Student: The target is a PucR family transcriptional regulator from Limosilactobacillus reuteri, possibly just one domain, and the binder is a nanobody.

Target sequence: MLKRKDGKELIDTICEFIKCNMSVNQTAHNLFVHRNTLNNRLLRIKKLFELDPKNTEDLFQLFIGYISFYYRQTL

Starting nanobody: QVQLVESGGGLVQPGGSLRLSCAASGSTSSIKIMGWYRQAPGEQRESVASMSRTGITDYADSVKGRFTISRDNAKNTVALQMNSLKPEDTAVYYCHAVAARGFIVDDYWGQGTQVTVSS

Predicted starting complex, target first:
């Protein structure tokens, strides 16, 4: 499976956003980026996956996708 | 597995207009984002405009209000209407597409089309 660096960044963003209870400020703090950078990453996730990470149901779907991706990597 | 073909570049006077067009072929159902980058001699390639499959747009600050991106999902084409062109817009313009299949993200690039804004 071919992996890209920006794919890992998007996964890390999804995971941290979940951990931070969907707080933009806390997520940006924990990832050591400006909130503008985080908002751009969240928008990129929305564009690529057609799921809005600021929507709880969509964020859950994004997390399920992460589990599937992680599982493939450990095989 | 995605091929991009640009057209519409050329020479234009300052204040003029050009319309760039790009058609995608191949595995186009995975394309999520289409857009345009440009590269002037001696500079890094920079994003100009992009549009997602659902219509979300993003523009470089230097082109806002002058450039308009449009996309036809049925034809897998993207266009860039460039108005009020300035000499600093002179660059090779590249069509760009981002495909996603799950968390596998691939970029595709066209060959580029020259835009020259000069008297």
């Amino acid at each position: 499976m071919l992996k890209r660096k920006d794919g890992k960044e998007l996964i890390d963003t999804i995971c941290e956003f979940i951990k931070c209870n969907m707080s933009v400020n806390q997520t940006a703090h924990n990832l050591f980026v400006h909130r503008n950078t985080l908002n751009n990453r969240l928008l990129r996730i929305k564009k690529l996956f057609e799921l809005d990470p600021k929507n709880t149901e969509d964020l859950f779907q994004l997390f399920i996708g992460y589990i599937s991706f992680y599982y493939r990597q450990t095989l | 597995q995605v091929q991009l073909v640009e057209s519409g570049g050329g020479l234009v006077q300052p204040g003029g207009s050009l319309r760039l067009s790009c058609a995608a072929s191949g595995s186009t159902s995975s394309i999520k984002i289409m857009g345009w980058y440009r590269q002037a001699p001696g500079e890094q390639r920079e994003s100009v405009a992009s549009m997602s499959r659902t219509g979300i747009t993003d523009y470089a600050d230097s082109v806002k209000g002058r450039f308009t991106i449009s996309r036809d999902n049925a034809k897998n084409t993207v266009a860039l209407q460039m108005n009020s062109l300035k000499p600093e817009d002179t660059a090779v313009y590249y069509c760009h597409a981002v495909a996603a299949r799950g968390f596998i993200v691939d970029d595709y690039w066209g060959q580029g089309t020259q835009v020259t804004v000069s008297s």

Where is the site?

Tutor: It combines a hydrophobic helical surface (Ile11, Ile14, Leu48, Phe49, Tyr66, Phe69), a charged stretch (Lys46, Lys47, Glu50) and the target's N-terminal loop. Numbering runs sequentially along each chain, without an antibody scheme. All structures and binding outcomes here come from scoring predicted complexes, not from measurement. Each mutant is compared with the parent sequence, the best design up to that point.

Student: What does p.Lys32Arg in the binder's CDR1 do?

Tutor: It is predicted to bind more tightly and becomes the parent sequence. Both side chains rest against target Leu48. Elsewhere, binder Ser50 gains a hydrogen bond to target Lys47, and binder Ser52 and Arg53 gain hydrogen bonds to target Glu50, although Arg53 loses its salt bridge there. The benefit may be indirect.

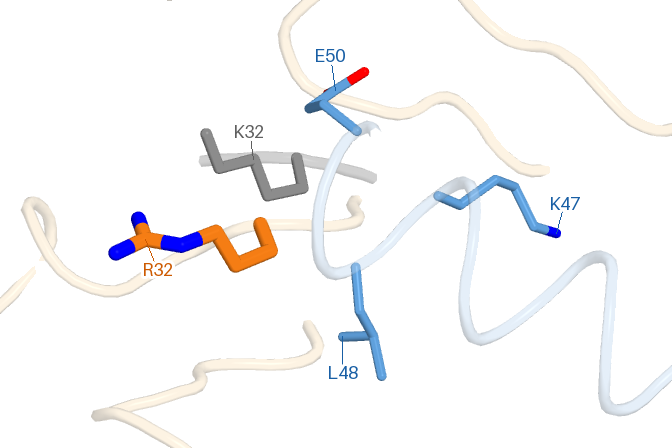
Binder p.Lys32Arg near target Lys47, Leu48 and Glu50, with the old side chain gray, the new one orange and target residues blue. Throughout, dashed lines are the polar contacts of just the one model drawn; the discussion ignores those that don't recur across predictions.

Student: And p.Arg32Tyr with p.Tyr108Leu in CDR3?

Tutor: That mutant is far inferior by the score. Arg32 lies against target Leu48, while Tyr108 has no stable partner. The mutant cannot be placed reliably, so this pair alone leaves the cause open.

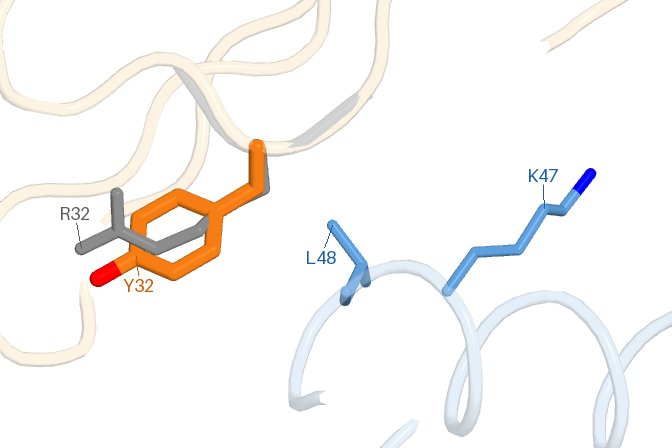
Binder p.Arg32Tyr, overlaid on the parent pose, near target Lys47 and Leu48.

Student: What about p.Thr54Ala in CDR2 with p.Asp107Ile in CDR3?

Tutor: They are expected to reduce affinity greatly, and the binding mode becomes uncertain. Thr54 hydrogen-bonds to target Glu50, while Asp107 only grazes target Leu2 and Arg44. Both replacements remove polar groups near charged residues, and either could be responsible.

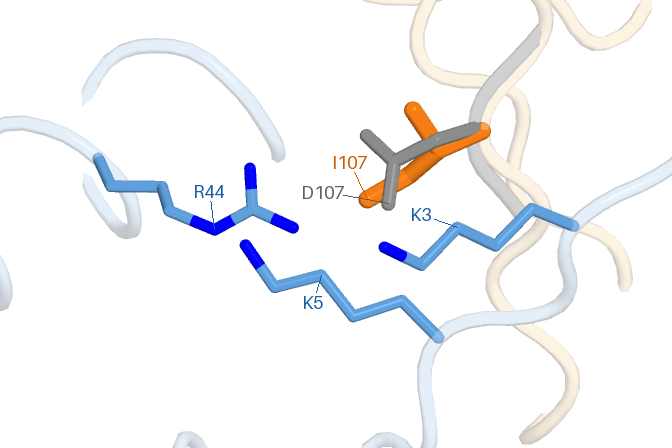
Binder p.Asp107Ile, overlaid on the parent pose, near target Lys3, Lys5 and Arg44.

Student: How does p.Gly102Val in CDR3 fare?

Tutor: The predicted effect is strongly negative, with no dependable placement. Gly102 only brushes target Phe49 and Phe69. Glycine may allow a loop conformation that branched valine resists.

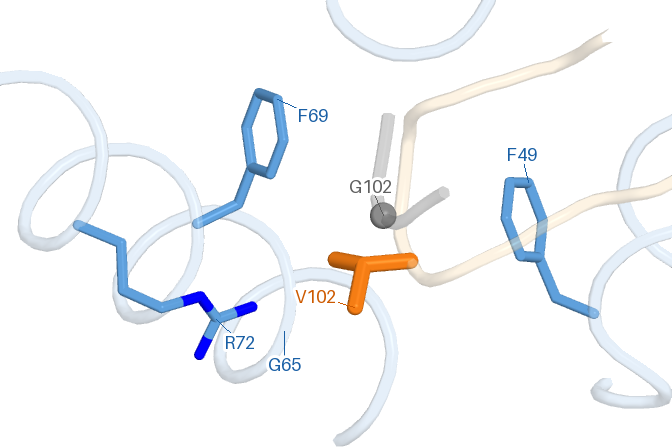
Binder p.Gly102Val near target Phe49, Gly65, Phe69 and Arg72.

Student: What happens with p.Arg32Tyr alone?

Tutor: It is predicted to bind far more weakly, again without a trustworthy pose, so this replacement suffices to explain the earlier pair. Beside target Leu48, a flexible, positive chain such as lysine or arginine seems to fit better than a rigid ring.

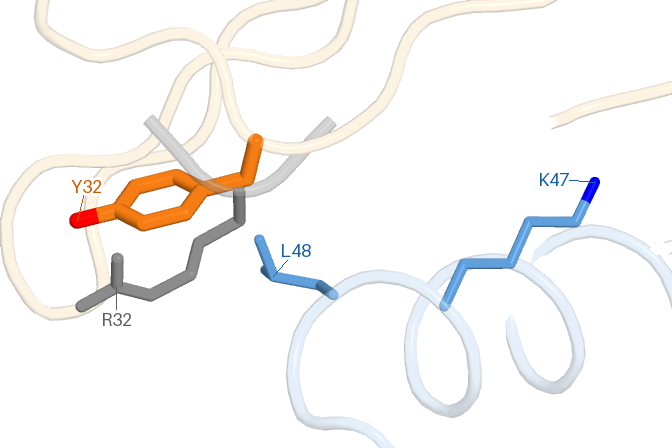
Binder p.Arg32Tyr near target Lys47 and Leu48.

Student: And p.Arg101Gln in CDR3?

Tutor: It is about level by the score, and the parent sequence stays. Both residues merely skim target Phe69, suggesting that the positive charge contributes little.

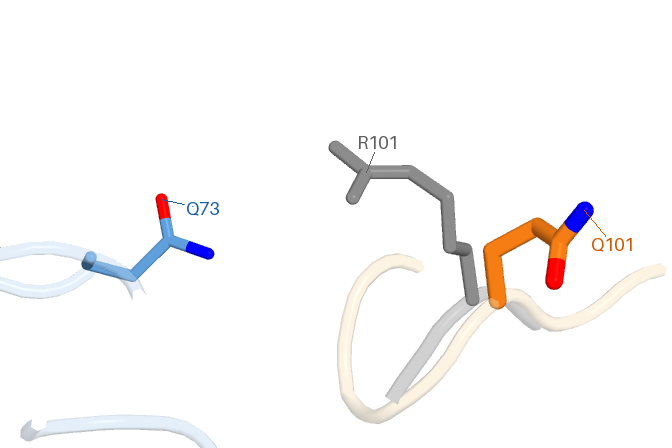
Binder p.Arg101Gln near target Gln73.

Student: What does p.Val105Thr in CDR3 do?

Tutor: It is expected to enhance affinity and is carried forward. Val105 makes only glancing contacts, whereas Thr105 settles against target Leu48 and forms a backbone-to-backbone hydrogen bond with target Lys5. Binder Phe103 gains a similar bond to target Gly7 and contact with Leu10, and binder Ile104 meets target Asp6. A polar group of similar size may help CDR3 align with the N-terminal loop.

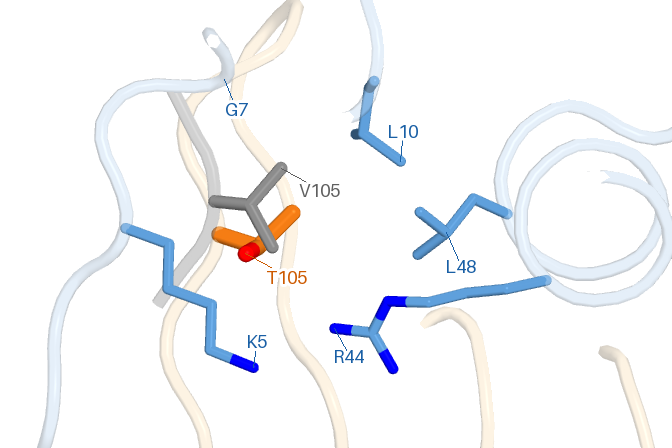
Binder p.Val105Thr near target Lys5, Gly7, Leu10, Arg44 and Leu48.

Student: What about p.Asp107Lys?

Tutor: This mutant is far inferior by the score. In the parent sequence, Asp107 now has a salt bridge to target Lys5 and a backbone hydrogen bond with Lys3. The mutant's pose is unresolved, plausibly because lysine brings positive charge to an already positive patch.

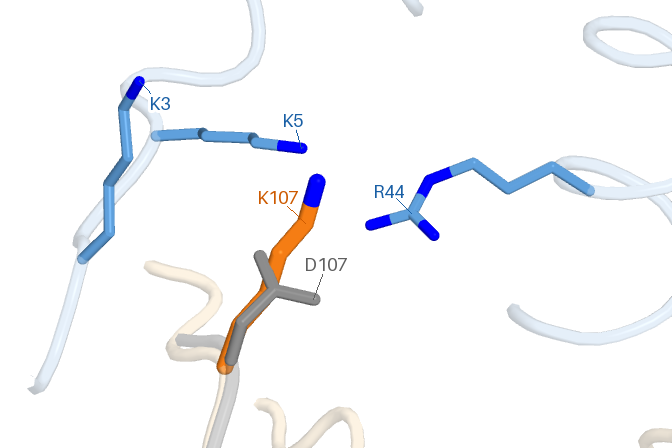
Binder p.Asp107Lys, overlaid on the parent pose, near target Lys3, Lys5 and Arg44.

Student: And p.Asp58Leu in CDR2 with p.Asp106Ser in CDR3?

Tutor: Their predicted effect is strongly negative, and no convincing complex emerges. Asp58 touches target Leu43, and Asp106 forms a salt bridge with target Arg4. Removing acids from a lysine- and arginine-rich interface probably hurts, but their shares cannot be separated.

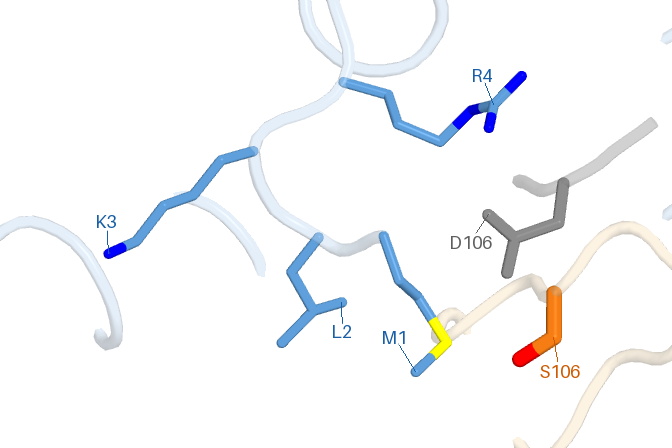
Binder p.Asp106Ser near target Met1, Leu2, Lys3 and Arg4.

Student: How do p.Ala100Leu and p.Arg101Asp in CDR3 fare together?

Tutor: The pair is superior by the score and joins the parent sequence. Ala100 scarcely reaches target Leu48, whereas Leu100 nestles against Leu48 and Phe49. Arg101 has no consistent contact, and Asp101 just grazes target Phe69. Binder Val98 and Phe103 lose contact with target Arg44 and Leu10, respectively. Better hydrophobic filling is plausible, but the charge reversal may also contribute.

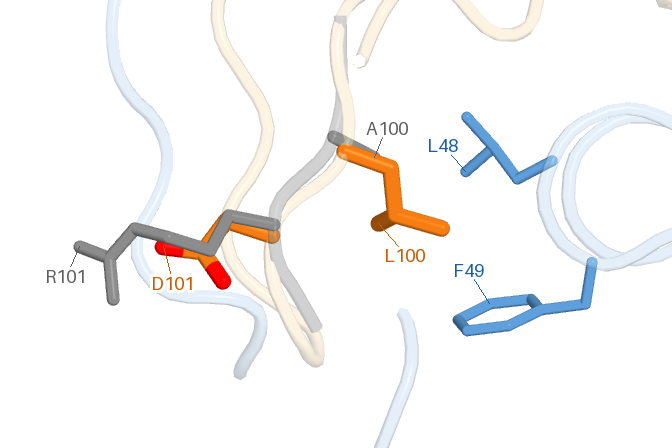
Binder p.Ala100Leu and p.Arg101Asp near target Leu48 and Phe49.

Student: What about p.Gly102Leu with p.Asp107Glu?

Tutor: This mutant is predicted to bind more weakly. Leu102 makes fuller contact with target Phe69 than glycine does. Glu107 keeps the backbone bond to target Lys3 but moves its salt bridge from Lys5 to Arg44. The cost could lie in that shift or in losing glycine's flexibility.

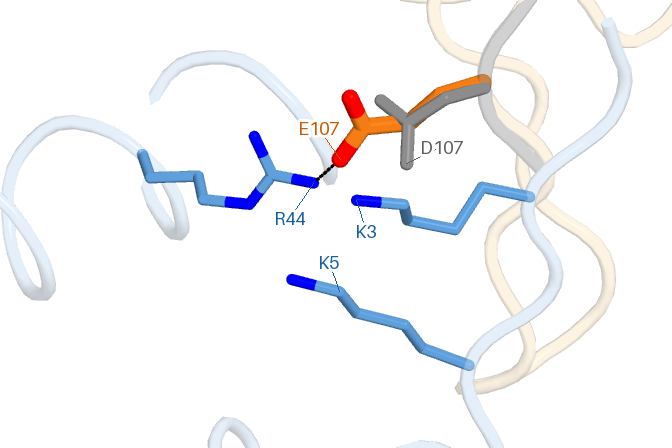
Binder p.Asp107Glu near target Lys3, Lys5 and Arg44.

Student: And p.Thr105Pro?

Tutor: It is expected to reduce affinity. Proline meets target Asp6 and Leu10, giving up Leu48 and the backbone bond to Lys5, perhaps because it lacks an amide hydrogen. Binder Phe103, Ile104 and Asp106 also lose contacts, and binder Asp107 approaches the like-charged target Asp6.

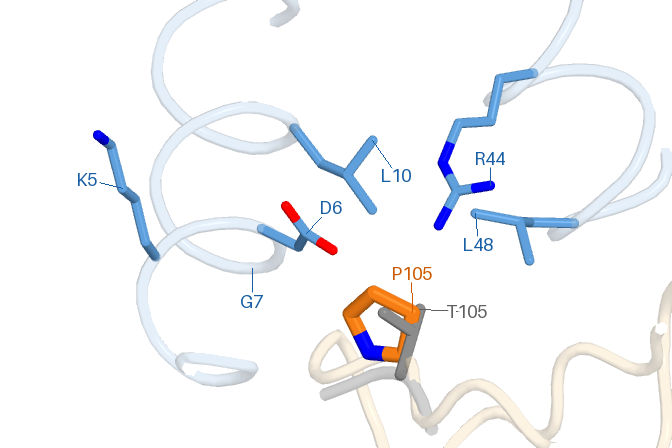
Binder p.Thr105Pro near target Lys5, Asp6, Gly7, Leu10, Arg44 and Leu48.

Student: How does p.Thr105Ile compare?

Tutor: It is far inferior by the score. Isoleucine keeps the bond to target Lys5 and the Leu48 contact, so local contacts explain little. Farther away, binder Ser52, Arg53 and Thr54 lose hydrogen bonds to target Glu50, though Arg53 regains its salt bridge. Extra hydrophobic bulk may shift the whole binder.

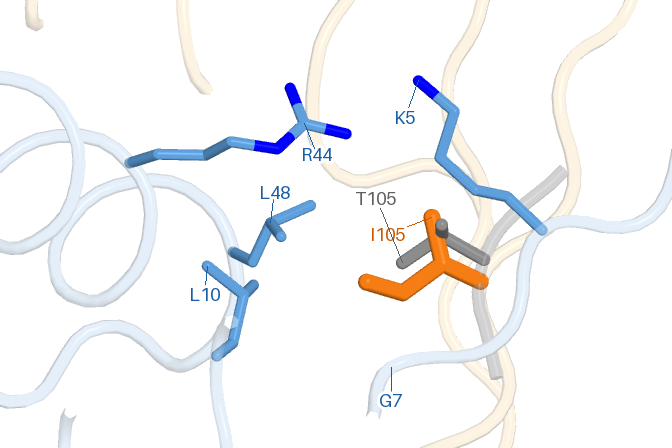
Binder p.Thr105Ile near target Lys5, Gly7, Leu10, Arg44 and Leu48.

Student: What does p.Thr54His do?

Tutor: Predicted affinity is essentially unchanged, so Thr54 stays. Histidine loses the side-chain hydrogen bond to target Glu50 but keeps the backbone bond and close contact. The threonine hydroxyl therefore looks dispensable.

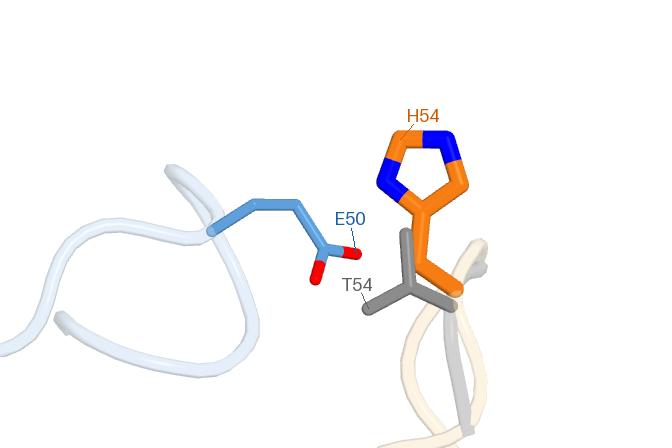
Binder p.Thr54His near target Glu50.

Student: And p.Ser52Ile in CDR2?

Tutor: The mutant is predicted to bind much more weakly. Isoleucine still touches target Lys47, but presses against Glu50 where serine offers a hydrogen bond. Binder Arg53 and Thr54 lose their backbone bonds to Glu50 too. A bulky nonpolar group seems to disrupt this network, which new contacts elsewhere do not offset.

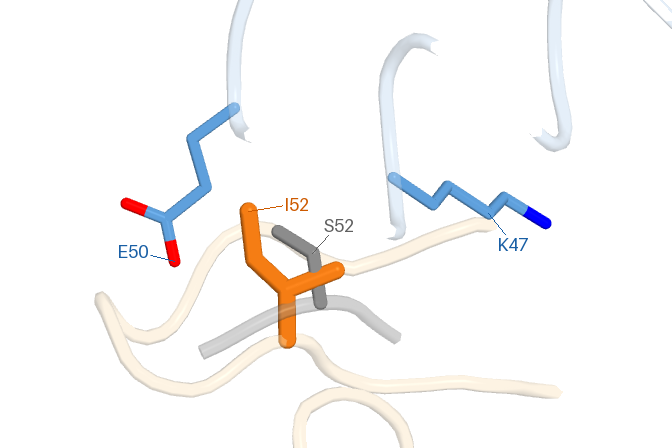
Binder p.Ser52Ile near target Lys47 and Glu50.

Student: What about p.Leu100Met with p.Phe103Gln?

Tutor: The predicted effect is strongly negative. Met100 retains target Leu48 and Phe49. Phe103 lies among target Ile11, Ile14, Phe49, Gly65, Tyr66 and Phe69; Gln103 keeps only Tyr66 and Phe69, while adding a backbone bond to Gly7. Poor filling of this hydrophobic pocket is the likelier cause, though methionine is not tested alone.

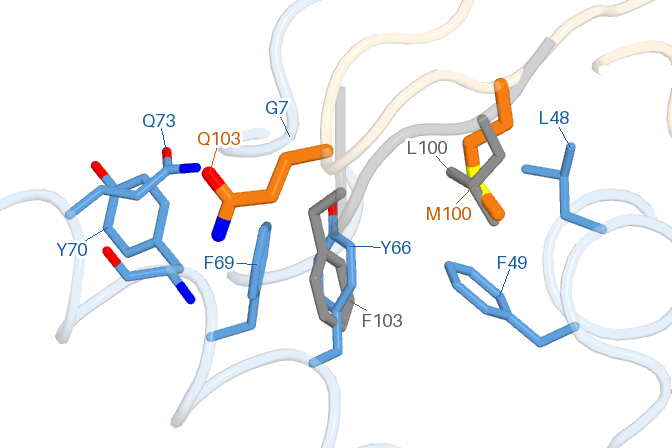
Binder p.Phe103Gln and p.Leu100Met near target Gly7, Leu48, Phe49, Tyr66, Phe69, Tyr70 and Gln73.

Student: How does p.Phe103Ile fare?

Tutor: It is inferior by the score. Isoleucine touches target Gly7, Ile11 and Phe69 but misses Ile14, Phe49, Gly65 and Tyr66, and binder Ile104 loses target Phe69. Hydrophobicity alone seems insufficient without the ring's reach and shape.

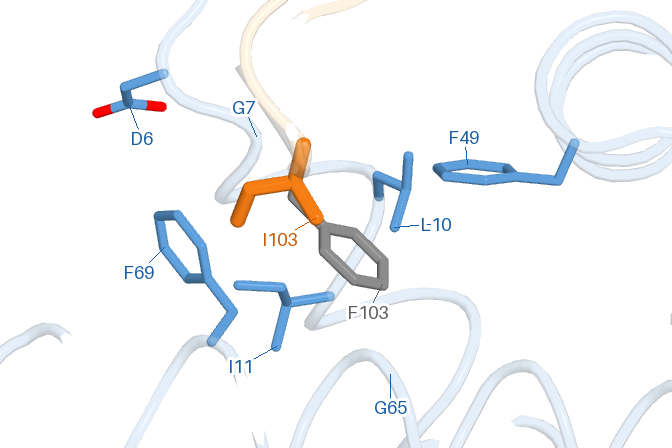
Binder p.Phe103Ile near target Asp6, Gly7, Leu10, Ile11, Phe49, Gly65 and Phe69.

Student: And p.Ile56Tyr in CDR2?

Tutor: That is expected to reduce affinity. Ile56 lies along target Lys46 and Lys47, while tyrosine keeps only Lys47. Binder Ser52 and Thr54 lose hydrogen bonds to target Glu50, and binder Asp58 leaves target Leu43. Isoleucine probably fits the lysines' hydrocarbon stems better.

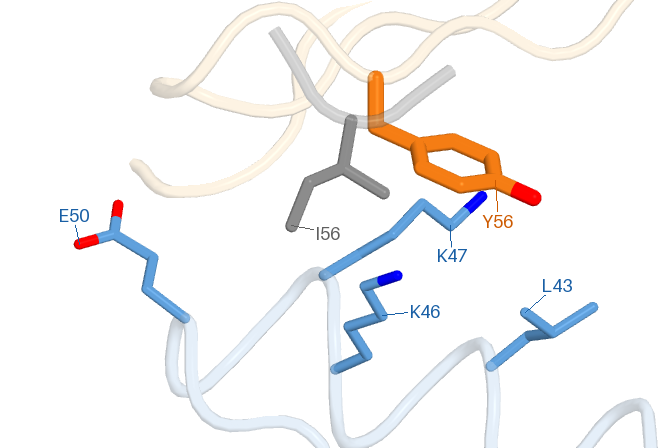
Binder p.Ile56Tyr near target Leu43, Lys46, Lys47 and Glu50.

Student: What happens with p.Ile56Pro and p.Leu100Gln?

Tutor: Together they are predicted to bind far more weakly. Pro56 loses target Lys46 and Lys47. Gln100 still touches target Leu48 and hydrogen-bonds to its backbone, but loses Phe49. New polar bonds from binder Thr105 and Asp107 to target Arg44 apparently cannot make up for the lost packing, and either replacement may be responsible.

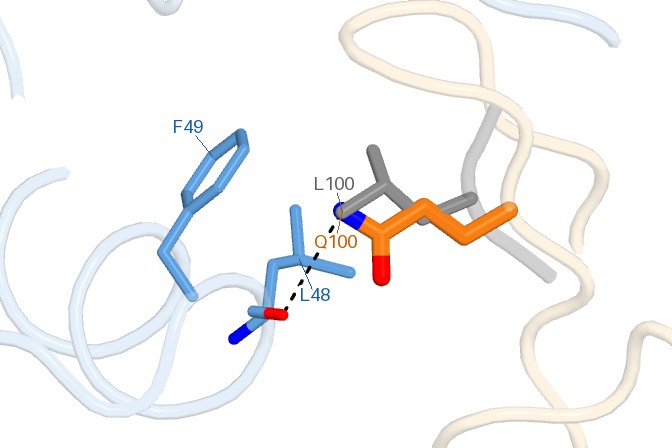
Binder p.Leu100Gln near target Leu48 and Phe49.

Student: Which design is best overall?

Tutor: The one carrying p.Lys32Arg, p.Ala100Leu, p.Arg101Asp and p.Val105Thr. It is far superior to the start by the score, and its interface is predicted with confidence.

Final nanobody: QVQLVESGGGLVQPGGSLRLSCAASGSTSSIRIMGWYRQAPGEQRESVASMSRTGITDYADSVKGRFTISRDNAKNTVALQMNSLKPEDTAVYYCHAVALDGFITDDYWGQGTQVTVSS

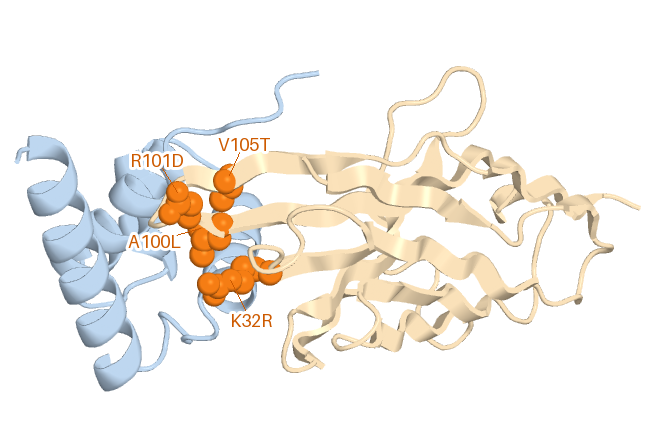
The whole final complex, with the target pale blue, the binder pale orange and side chains differing from the start as orange spheres.

Student: So what does this target want from a binder?

Tutor: The predictions favor a hydrophobic center with polar anchors on either side. At the center, they favor phenylalanine at binder position 103 to fill the helical pocket, and probably leucine at 100 over target Leu48 and Phe49, with Gly102 between them and Arg32 beside Leu48.

Along the target's N-terminal loop, they favor Thr105, whose backbone pairs with Lys5, and the acids Asp106 and Asp107 facing target Arg4 and Lys5, though the evidence for Asp106 comes from a paired replacement. In CDR2, they favor small, polar Ser52 and backbone hydrogen bonds to target Glu50, with Ile56 along the target's lysines. Binder positions 54 and 101 appear more tolerant.

The predictions argue against tyrosine at binder position 32 or 56, isoleucine at 52, valine at 102, a nonaromatic residue at 103, isoleucine or proline at 105, and positive charge at 107.